The target was a DUF1488 domain-containing protein from Caballeronia, or possibly one domain of it. Its binding site combined a helix bearing hydrophobic and positively charged side chains, the loop preceding that helix, and a stretch near the N-terminus. The binder was a nanobody, numbered here sequentially rather than by an antibody scheme. All structures and binding effects were computed, not measured.

Target sequence: MTFCQIMTSKPEINANISADSASVSFIALSRNNAIQCIITRKALEQCFWVPAGASDARLLKALLDGYERISARAHRKFLAHPASSIRLDVIDFAS

Starting nanobody, the first lead: QVQLVESGGGLAKPGGSLRLSCVATGTSIRFASLGWYRQAPGKDRELVAEIDSGGKTNYADSVKGRFTISRDDAKNAVYLQMSDLKSEDTAVYYCNILEVSRYRGLLRIEEYWGQGTRVTVSS

This is the structural model for those sequences.
């Protein structure tokens, strides 16, 4: 048994939609790091299958569904360019 | 025990109209985002329309001007008025509730789906 098993059954994150609804702020947790992040609405719409103009609730769901991949990208970006806040946009998920 | 029950599907001719209804029990829709999705044979499920708790709507490009989503929080129901139906609208339509809340500062999201109601548009 592990005492962390319950924490993985329903993802819980601290995320907030910006006042203009153009971005979502959240904390990326990776290993022992907590990185303050912002991901744009455009990145969620173009790279995480959110319909254009979707509700704030749909943006939050997309962030939650993609949290592992989004957090991994944020962690890599932070390691390359440490900053107090990491911004993720469409370019960060283009390949 | 949350349940979503869709009704109003059926057979329609091109240019016809249908009104889909979805009634929720076991939770209140008052603060939720509500949506209609559809899935045609061999295709992925897609968002058709959604309406947030403030009444703001969003529509797929393929249905804009033809479909209207509405909500009745007192009846705990969401509706899809479908007009000018086309054969491309043939699909199973699913009601969706997306609840967003916070517990001790952490975001909690609960999502519920109905069983689906079939819409067939053929000449």

## Variant 1: positions 50, 96, 107 and 109

The substitutions were E to D at position 50, N to P at 96, L to R at 107 and I to M at 109. In the binder, E50 had contacted target S55 and R58, N96 had hydrogen-bonded to R58, and L107 and I109 had shared target L60. Computed binding fell sharply. No reliable complex emerged, and the loss could not be assigned to any one substitution.

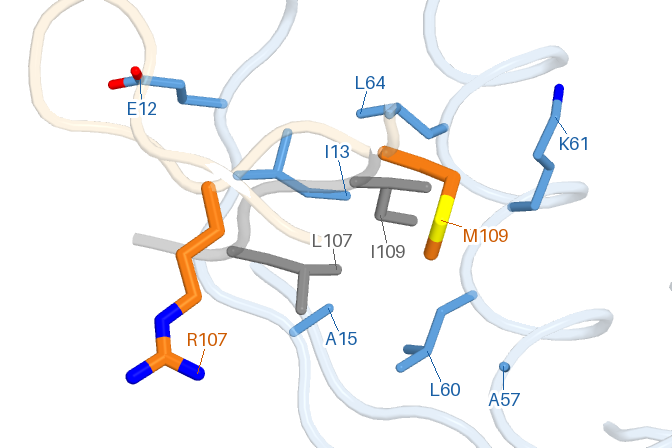
I to M at 109 and L to R at 107, overlaid on the earlier pose near target I13, L60 and L64, with old side chains gray, new ones orange and target residues blue. Throughout, dashed lines are the polar contacts of just the one model drawn; the text follows the consensus of the predictions, so the two can differ.

## Variant 2: position 100

V to P at position 100 replaced a CDR3 residue that rested against target A57. Computed binding was essentially unchanged, and the starting design remained the lead. Proline made no consistent target contact. Binder L107 gained packing on target L64 while binder E50 lost its salt bridge to target R58, changes that may have offset each other.

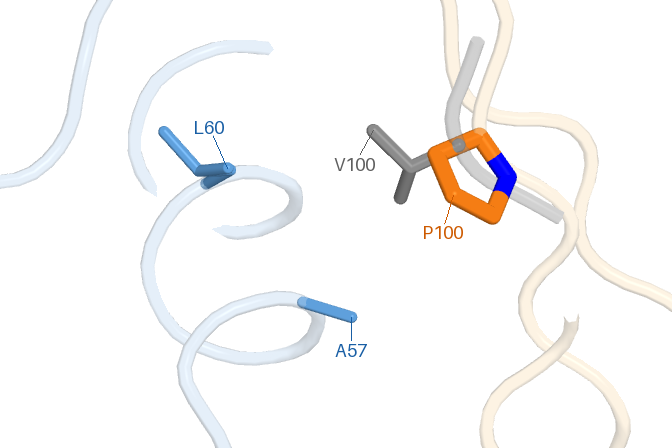
V to P at 100, with target A57 and L60.

## Variant 3: positions 32, 100, 102 and 109

This variant combined A to G at position 32, V to P at 100, R to W at 102 and I to V at 109. Binder A32 had no steady contact, V100 touched target A57, R102 hydrogen-bonded to target N16 and the A15 backbone, and I109 packed against target L60, K61 and L64.

By the model, it was more likely to bind, and it became the current lead. W102 kept the A15 bond and added packing on L60, P100 and V109 retained their predecessors' partners, and G32 made no steady contact. Binder L107 also reached target L64. Fuller burial of the two target leucines may have helped, although no substitution could be credited alone.

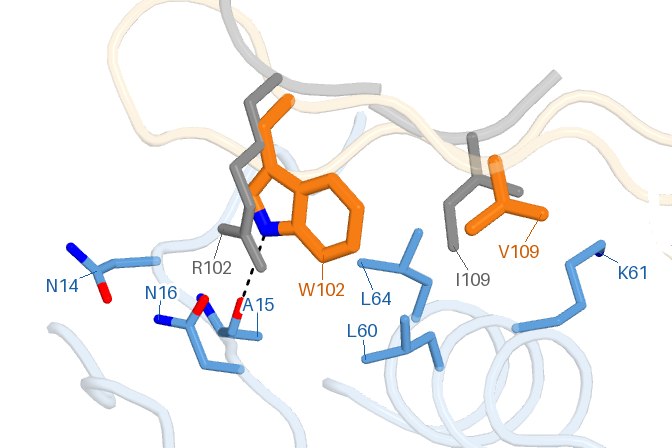
I to V at 109 and R to W at 102, with target A15, N16, L60, K61 and L64.

## Variant 4: position 100

P to Y at position 100 placed an aromatic ring where proline had met target A57. Computed binding dropped steeply. Tyrosine reached both A57 and target L60, but binder V109 lost contact with L60, suggesting that the ring crowded its neighbors.

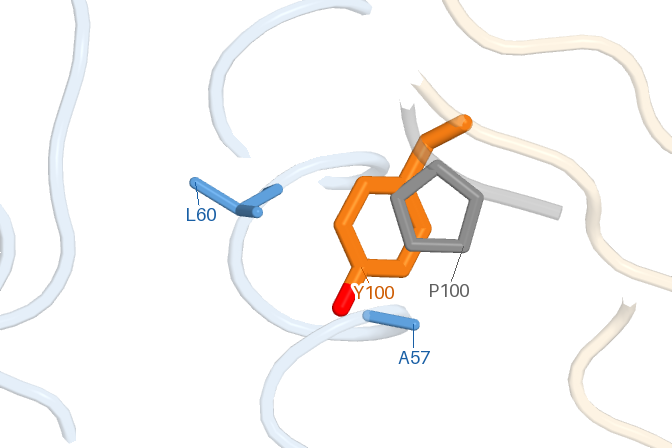
P to Y at 100, with target A57 and L60.

## Variant 5: position 100

The proline beside target A57 was next changed by P to L at position 100. The model rated this variant less likely to bind, though the decline was smaller than with tyrosine. Leucine also reached target L60, while binder V109 lost that contact and W102 lost its bond to target A15. The position apparently suited compact residues such as valine and proline.

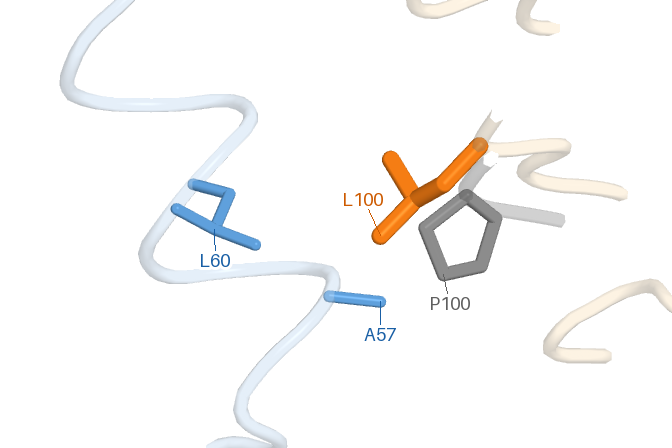
P to L at 100, with target A57 and L60.

## Variant 6: position 111

E to P at position 111 removed a glutamate that formed salt bridges with target R58 and K61. Computed binding went down greatly, and no dependable pose was found. Either the lost negative charge or proline's restriction of the backbone could have been responsible.

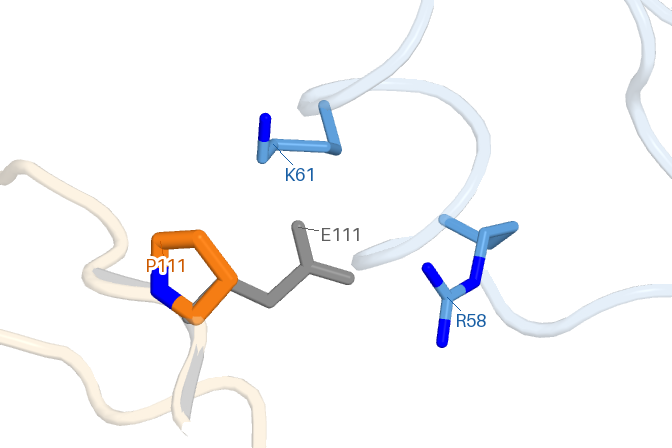
E to P at 111, overlaid on the earlier pose with target R58 and K61.

## Variant 7: position 98

L to G at position 98 removed a side chain packed against target A57, R58 and K61. The variant was far less likely to bind, by the model, which could not place it with confidence. Glycine probably left a gap against the helix and loosened the base of CDR3.

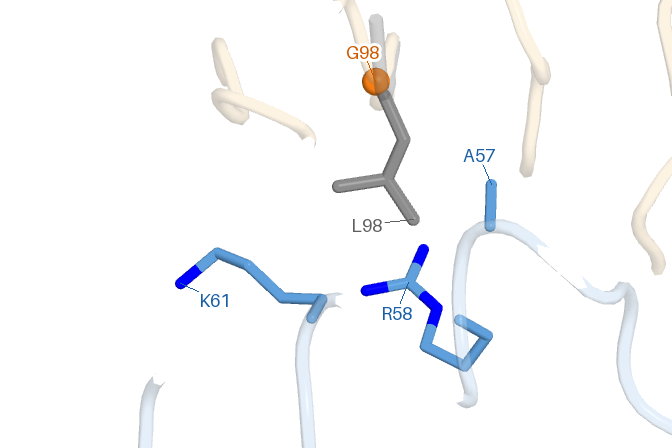
L to G at 98, overlaid on the earlier pose with target A57, R58 and K61.

## Variant 8: positions 96, 106, 108 and 109

The substitutions were N to D at position 96, L to D at 106, R to H at 108 and V to T at 109. The original residues had, respectively, hydrogen-bonded to target R58, packed on E12 and I13, paired with E12, and covered L60, K61 and L64. Computed binding fell heavily, with no reliable pose. An aspartate near target E12 and a hydroxyl against leucines were plausible liabilities, but neither was tested alone.

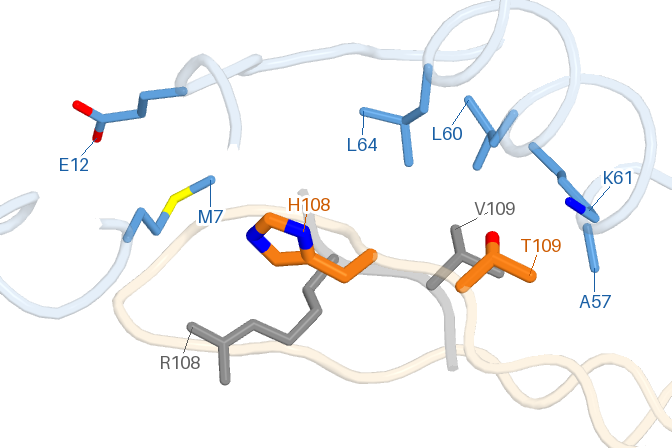
V to T at 109 and R to H at 108, with target E12, L60, K61 and L64.

## Variant 9: position 33

S to P at position 33 altered a CDR1 residue that hydrogen-bonded to target S55. By the model, binding became much less likely. Proline packed on S55 and A57 but could not donate a hydrogen bond. Binder E50 also lost packing on S55, and binder N58 lost a bond to the target G53 backbone, so the disturbance seemed to spread along the target loop.

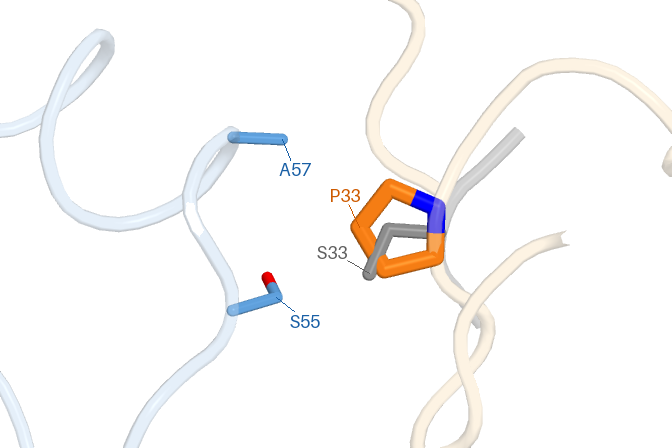
S to P at 33, with target S55 and A57.

## Variant 10: positions 106, 107, 108 and 111

This variant carried L to Y at position 106, L to I at 107, R to Y at 108 and E to K at 111. The leucines had lain along target E12 to A15, with L107 also touching L60 and L64. Binder R108 had paired with target E12, and E111 with R58 and K61. Computed binding declined sharply, leaving no trustworthy pose. Lysine facing two positive residues may have been repelled, though the other changes could also have contributed.

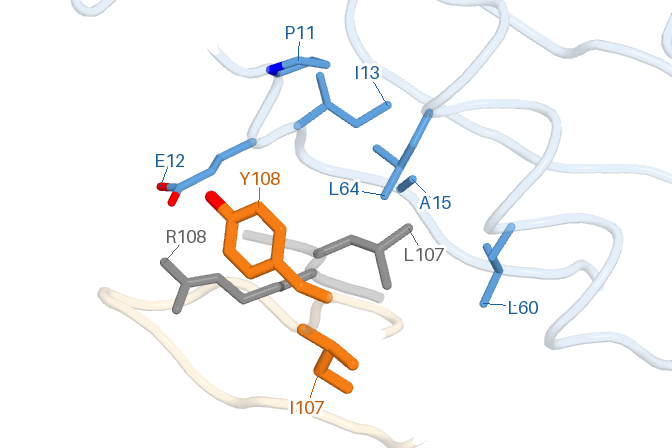
L to I at 107 and R to Y at 108, overlaid on the earlier pose with target E12, I13, L60 and L64.

## Variant 11: position 107

L to V at position 107 shortened a residue that packed on target A15, L60 and L64 and formed a main-chain hydrogen bond with I13. The variant was about as likely to bind, by the model, and leucine was retained. Valine preserved that bond and packed on I13 and L60, which apparently sufficed.

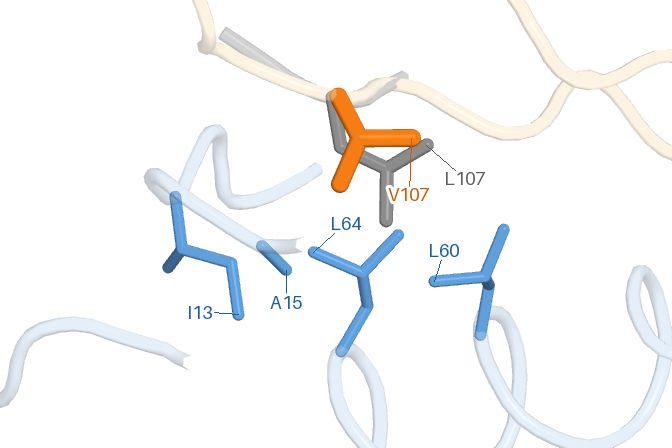
L to V at 107, with target I13, A15, L60 and L64.

## Variant 12: positions 50, 100, 102 and 108

The substitutions were E to T at position 50, P to I at 100, W to I at 102 and R to N at 108. These positions had contacted target S55, A57, both A15 and L60, and E12, respectively. Computed binding went far down, and the complex could not be modelled reliably. Shortening E50 probably broke its hydrogen bonds to S55, but the individual effects were inseparable.

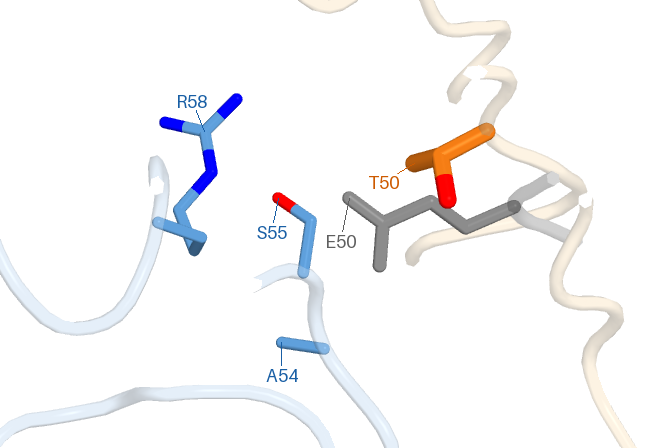
E to T at 50, with target A54, S55 and R58.

## Variant 13: position 53

S to K at position 53 changed a CDR2 residue with no steady target contact. Computed binding went up, and this variant became the current lead. Lysine made no steady contact either, so the interface did not explain the gain.

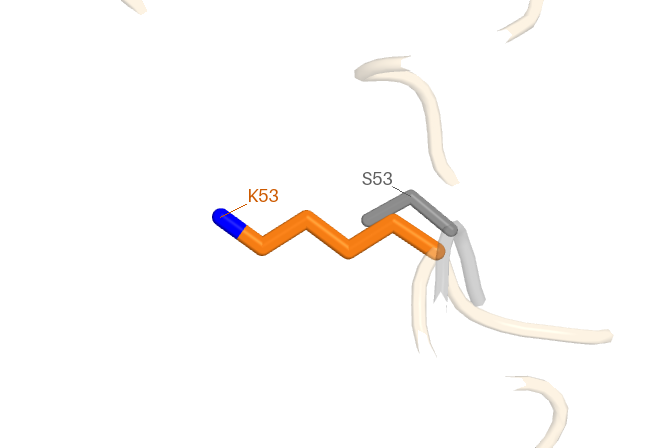
S to K at 53, with no target residue near enough to be drawn.

## Variant 14: position 98

L to V at position 98 trimmed the side chain lying against target A57, R58 and K61. The model found this variant more likely to bind, making it the current lead. Valine kept all three contacts. Binder S33 gained side-chain and backbone hydrogen bonds to R58, and binder E50 packed on target A54, although E111 lost its salt bridge to R58. Valine may have let R58 settle toward CDR1 while still filling the space that glycine had left empty.

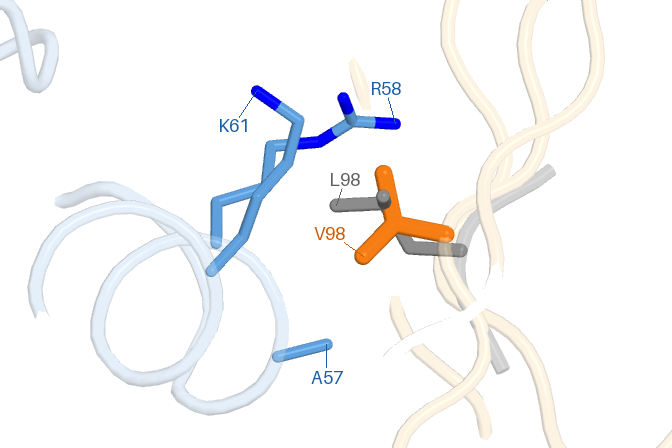
L to V at 98, with target A57, R58 and K61.

## Variant 15: position 98

V to D at position 98 introduced a carboxylate where valine packed on target A57, R58 and K61. Computed binding plunged, and no credible pose remained. Despite the nearby positive charges, this position probably faced A57 and the hydrocarbon stems of R58 and K61, where burying a charge would be costly.

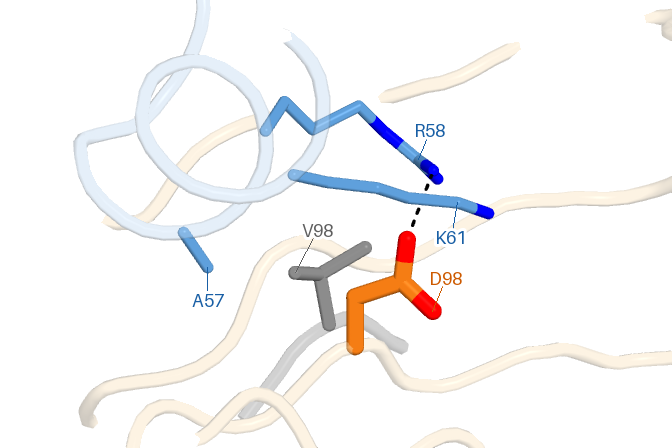
V to D at 98, with target A57, R58 and K61.

## Variant 16: position 108

R to K at position 108 replaced an arginine that packed and formed a salt bridge with target E12. Computed binding held about level, and the current lead kept arginine. Lysine only grazed E12 and target L64, suggesting that a well-formed salt bridge here was dispensable, at least with the positive charge retained.

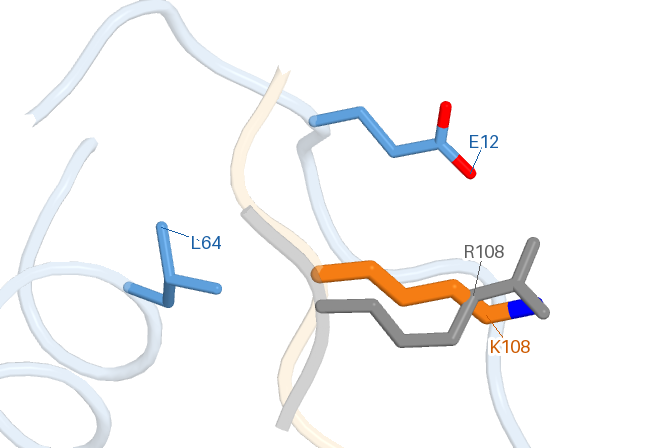
R to K at 108, with target E12 and L64.

## Variant 17: position 33

S to E at position 33 replaced the serine that hydrogen-bonded to target S55 and R58. This variant was much less likely to bind, by the model. Glutamate packed on S55 and formed a salt bridge with R58, and binder E111 regained its own. However, binder E50 lost a hydrogen bond to S55 and its packing on target A54 and S55. As with proline, the new contacts apparently did not compensate for disrupting the network around serine.

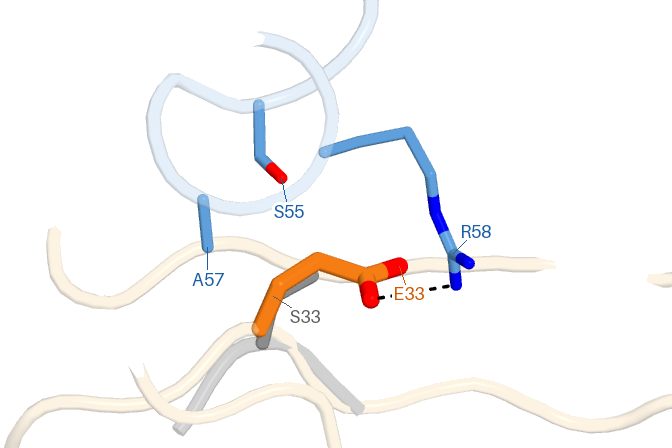
S to E at 33, with target S55, A57 and R58.

## Variant 18: positions 34, 58, 105 and 106

The binder received L to Y at position 34, N to D at 58, G to D at 105 and L to P at 106. L34 had brushed target R58, and binder N58 had hydrogen-bonded to the target A52 backbone. G105 had skimmed target I13 to A15, while L106 packed on E12 to N14. Computed binding dropped markedly, without a reliable pose. Replacing glycine and introducing proline may have distorted CDR3, but no single cause was established.

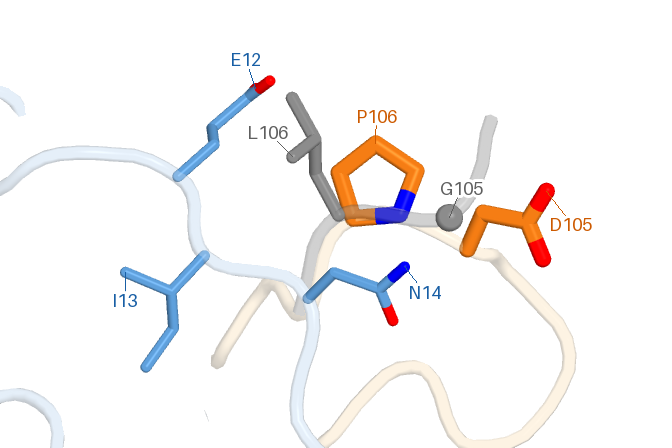
L to P at 106 and G to D at 105, with target E12, I13 and N14.

## Variant 19: position 107

L to K at position 107 put a charge in the residue that bonded to the target I13 backbone and packed on A15, L60 and L64. By the model, the variant was far less likely to bind. Lysine kept the I13 bond and added one to the A15 backbone, but no longer reached L64, and binder W102 lost both its A15 bond and its L60 packing. Unlike valine, lysine seemed to compete with tryptophan while bringing charge into a hydrophobic patch.

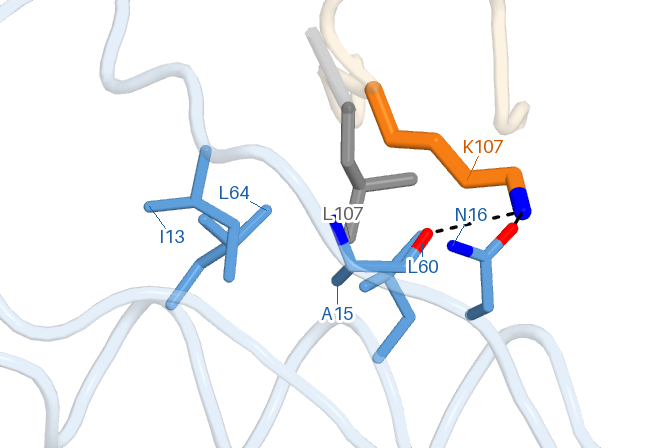
L to K at 107, with target I13, A15, N16, L60 and L64.

## The resulting design

Variant 14 was the best overall, with a confidently predicted interface and computed binding far above that of the starting design. It differed from the start at G32, K53, V98, P100, W102 and V109.

Final sequence: QVQLVESGGGLAKPGGSLRLSCVATGTSIRFGSLGWYRQAPGKDRELVAEIDKGGKTNYADSVKGRFTISRDDAKNAVYLQMSDLKSEDTAVYYCNIVEPSWYRGLLRVEEYWGQGTRVTVSS

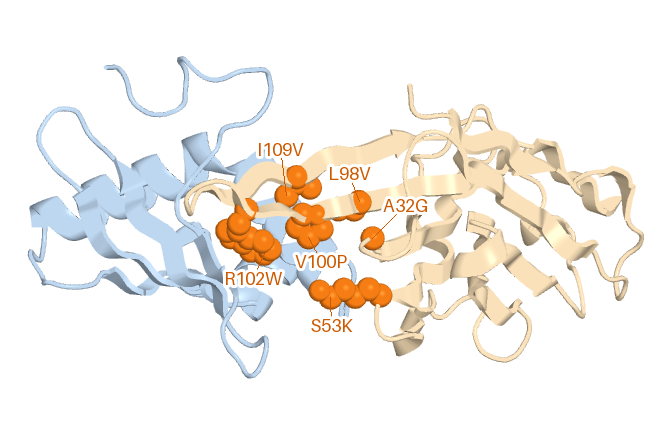
The final complex, with the target pale blue, the binder pale orange and side chains that differ from the start as orange spheres.

The predictions favored nonpolar CDR3 residues against the target helix: valine at binder position 98, a compact residue at 100, and leucine or valine at 107, whose backbone paired with target I13. W102 and V109 completed the cover over target L60, though their separate contributions were unresolved.

Beside this patch, the predictions favored a polar network, with binder S33 and E50 engaging target S55 and R58, binder Y37 and N96 also bonding to R58, and binder E111 pairing with target K61. Binder position 108 accepted arginine or lysine, and lysine at 53 helped for unknown reasons. The changes to avoid were larger residues at 100, glycine or aspartate at 98, lysine at 107, proline at 111, and proline or glutamate at 33. An added contact tended to be unfavorable when it displaced those of neighboring residues.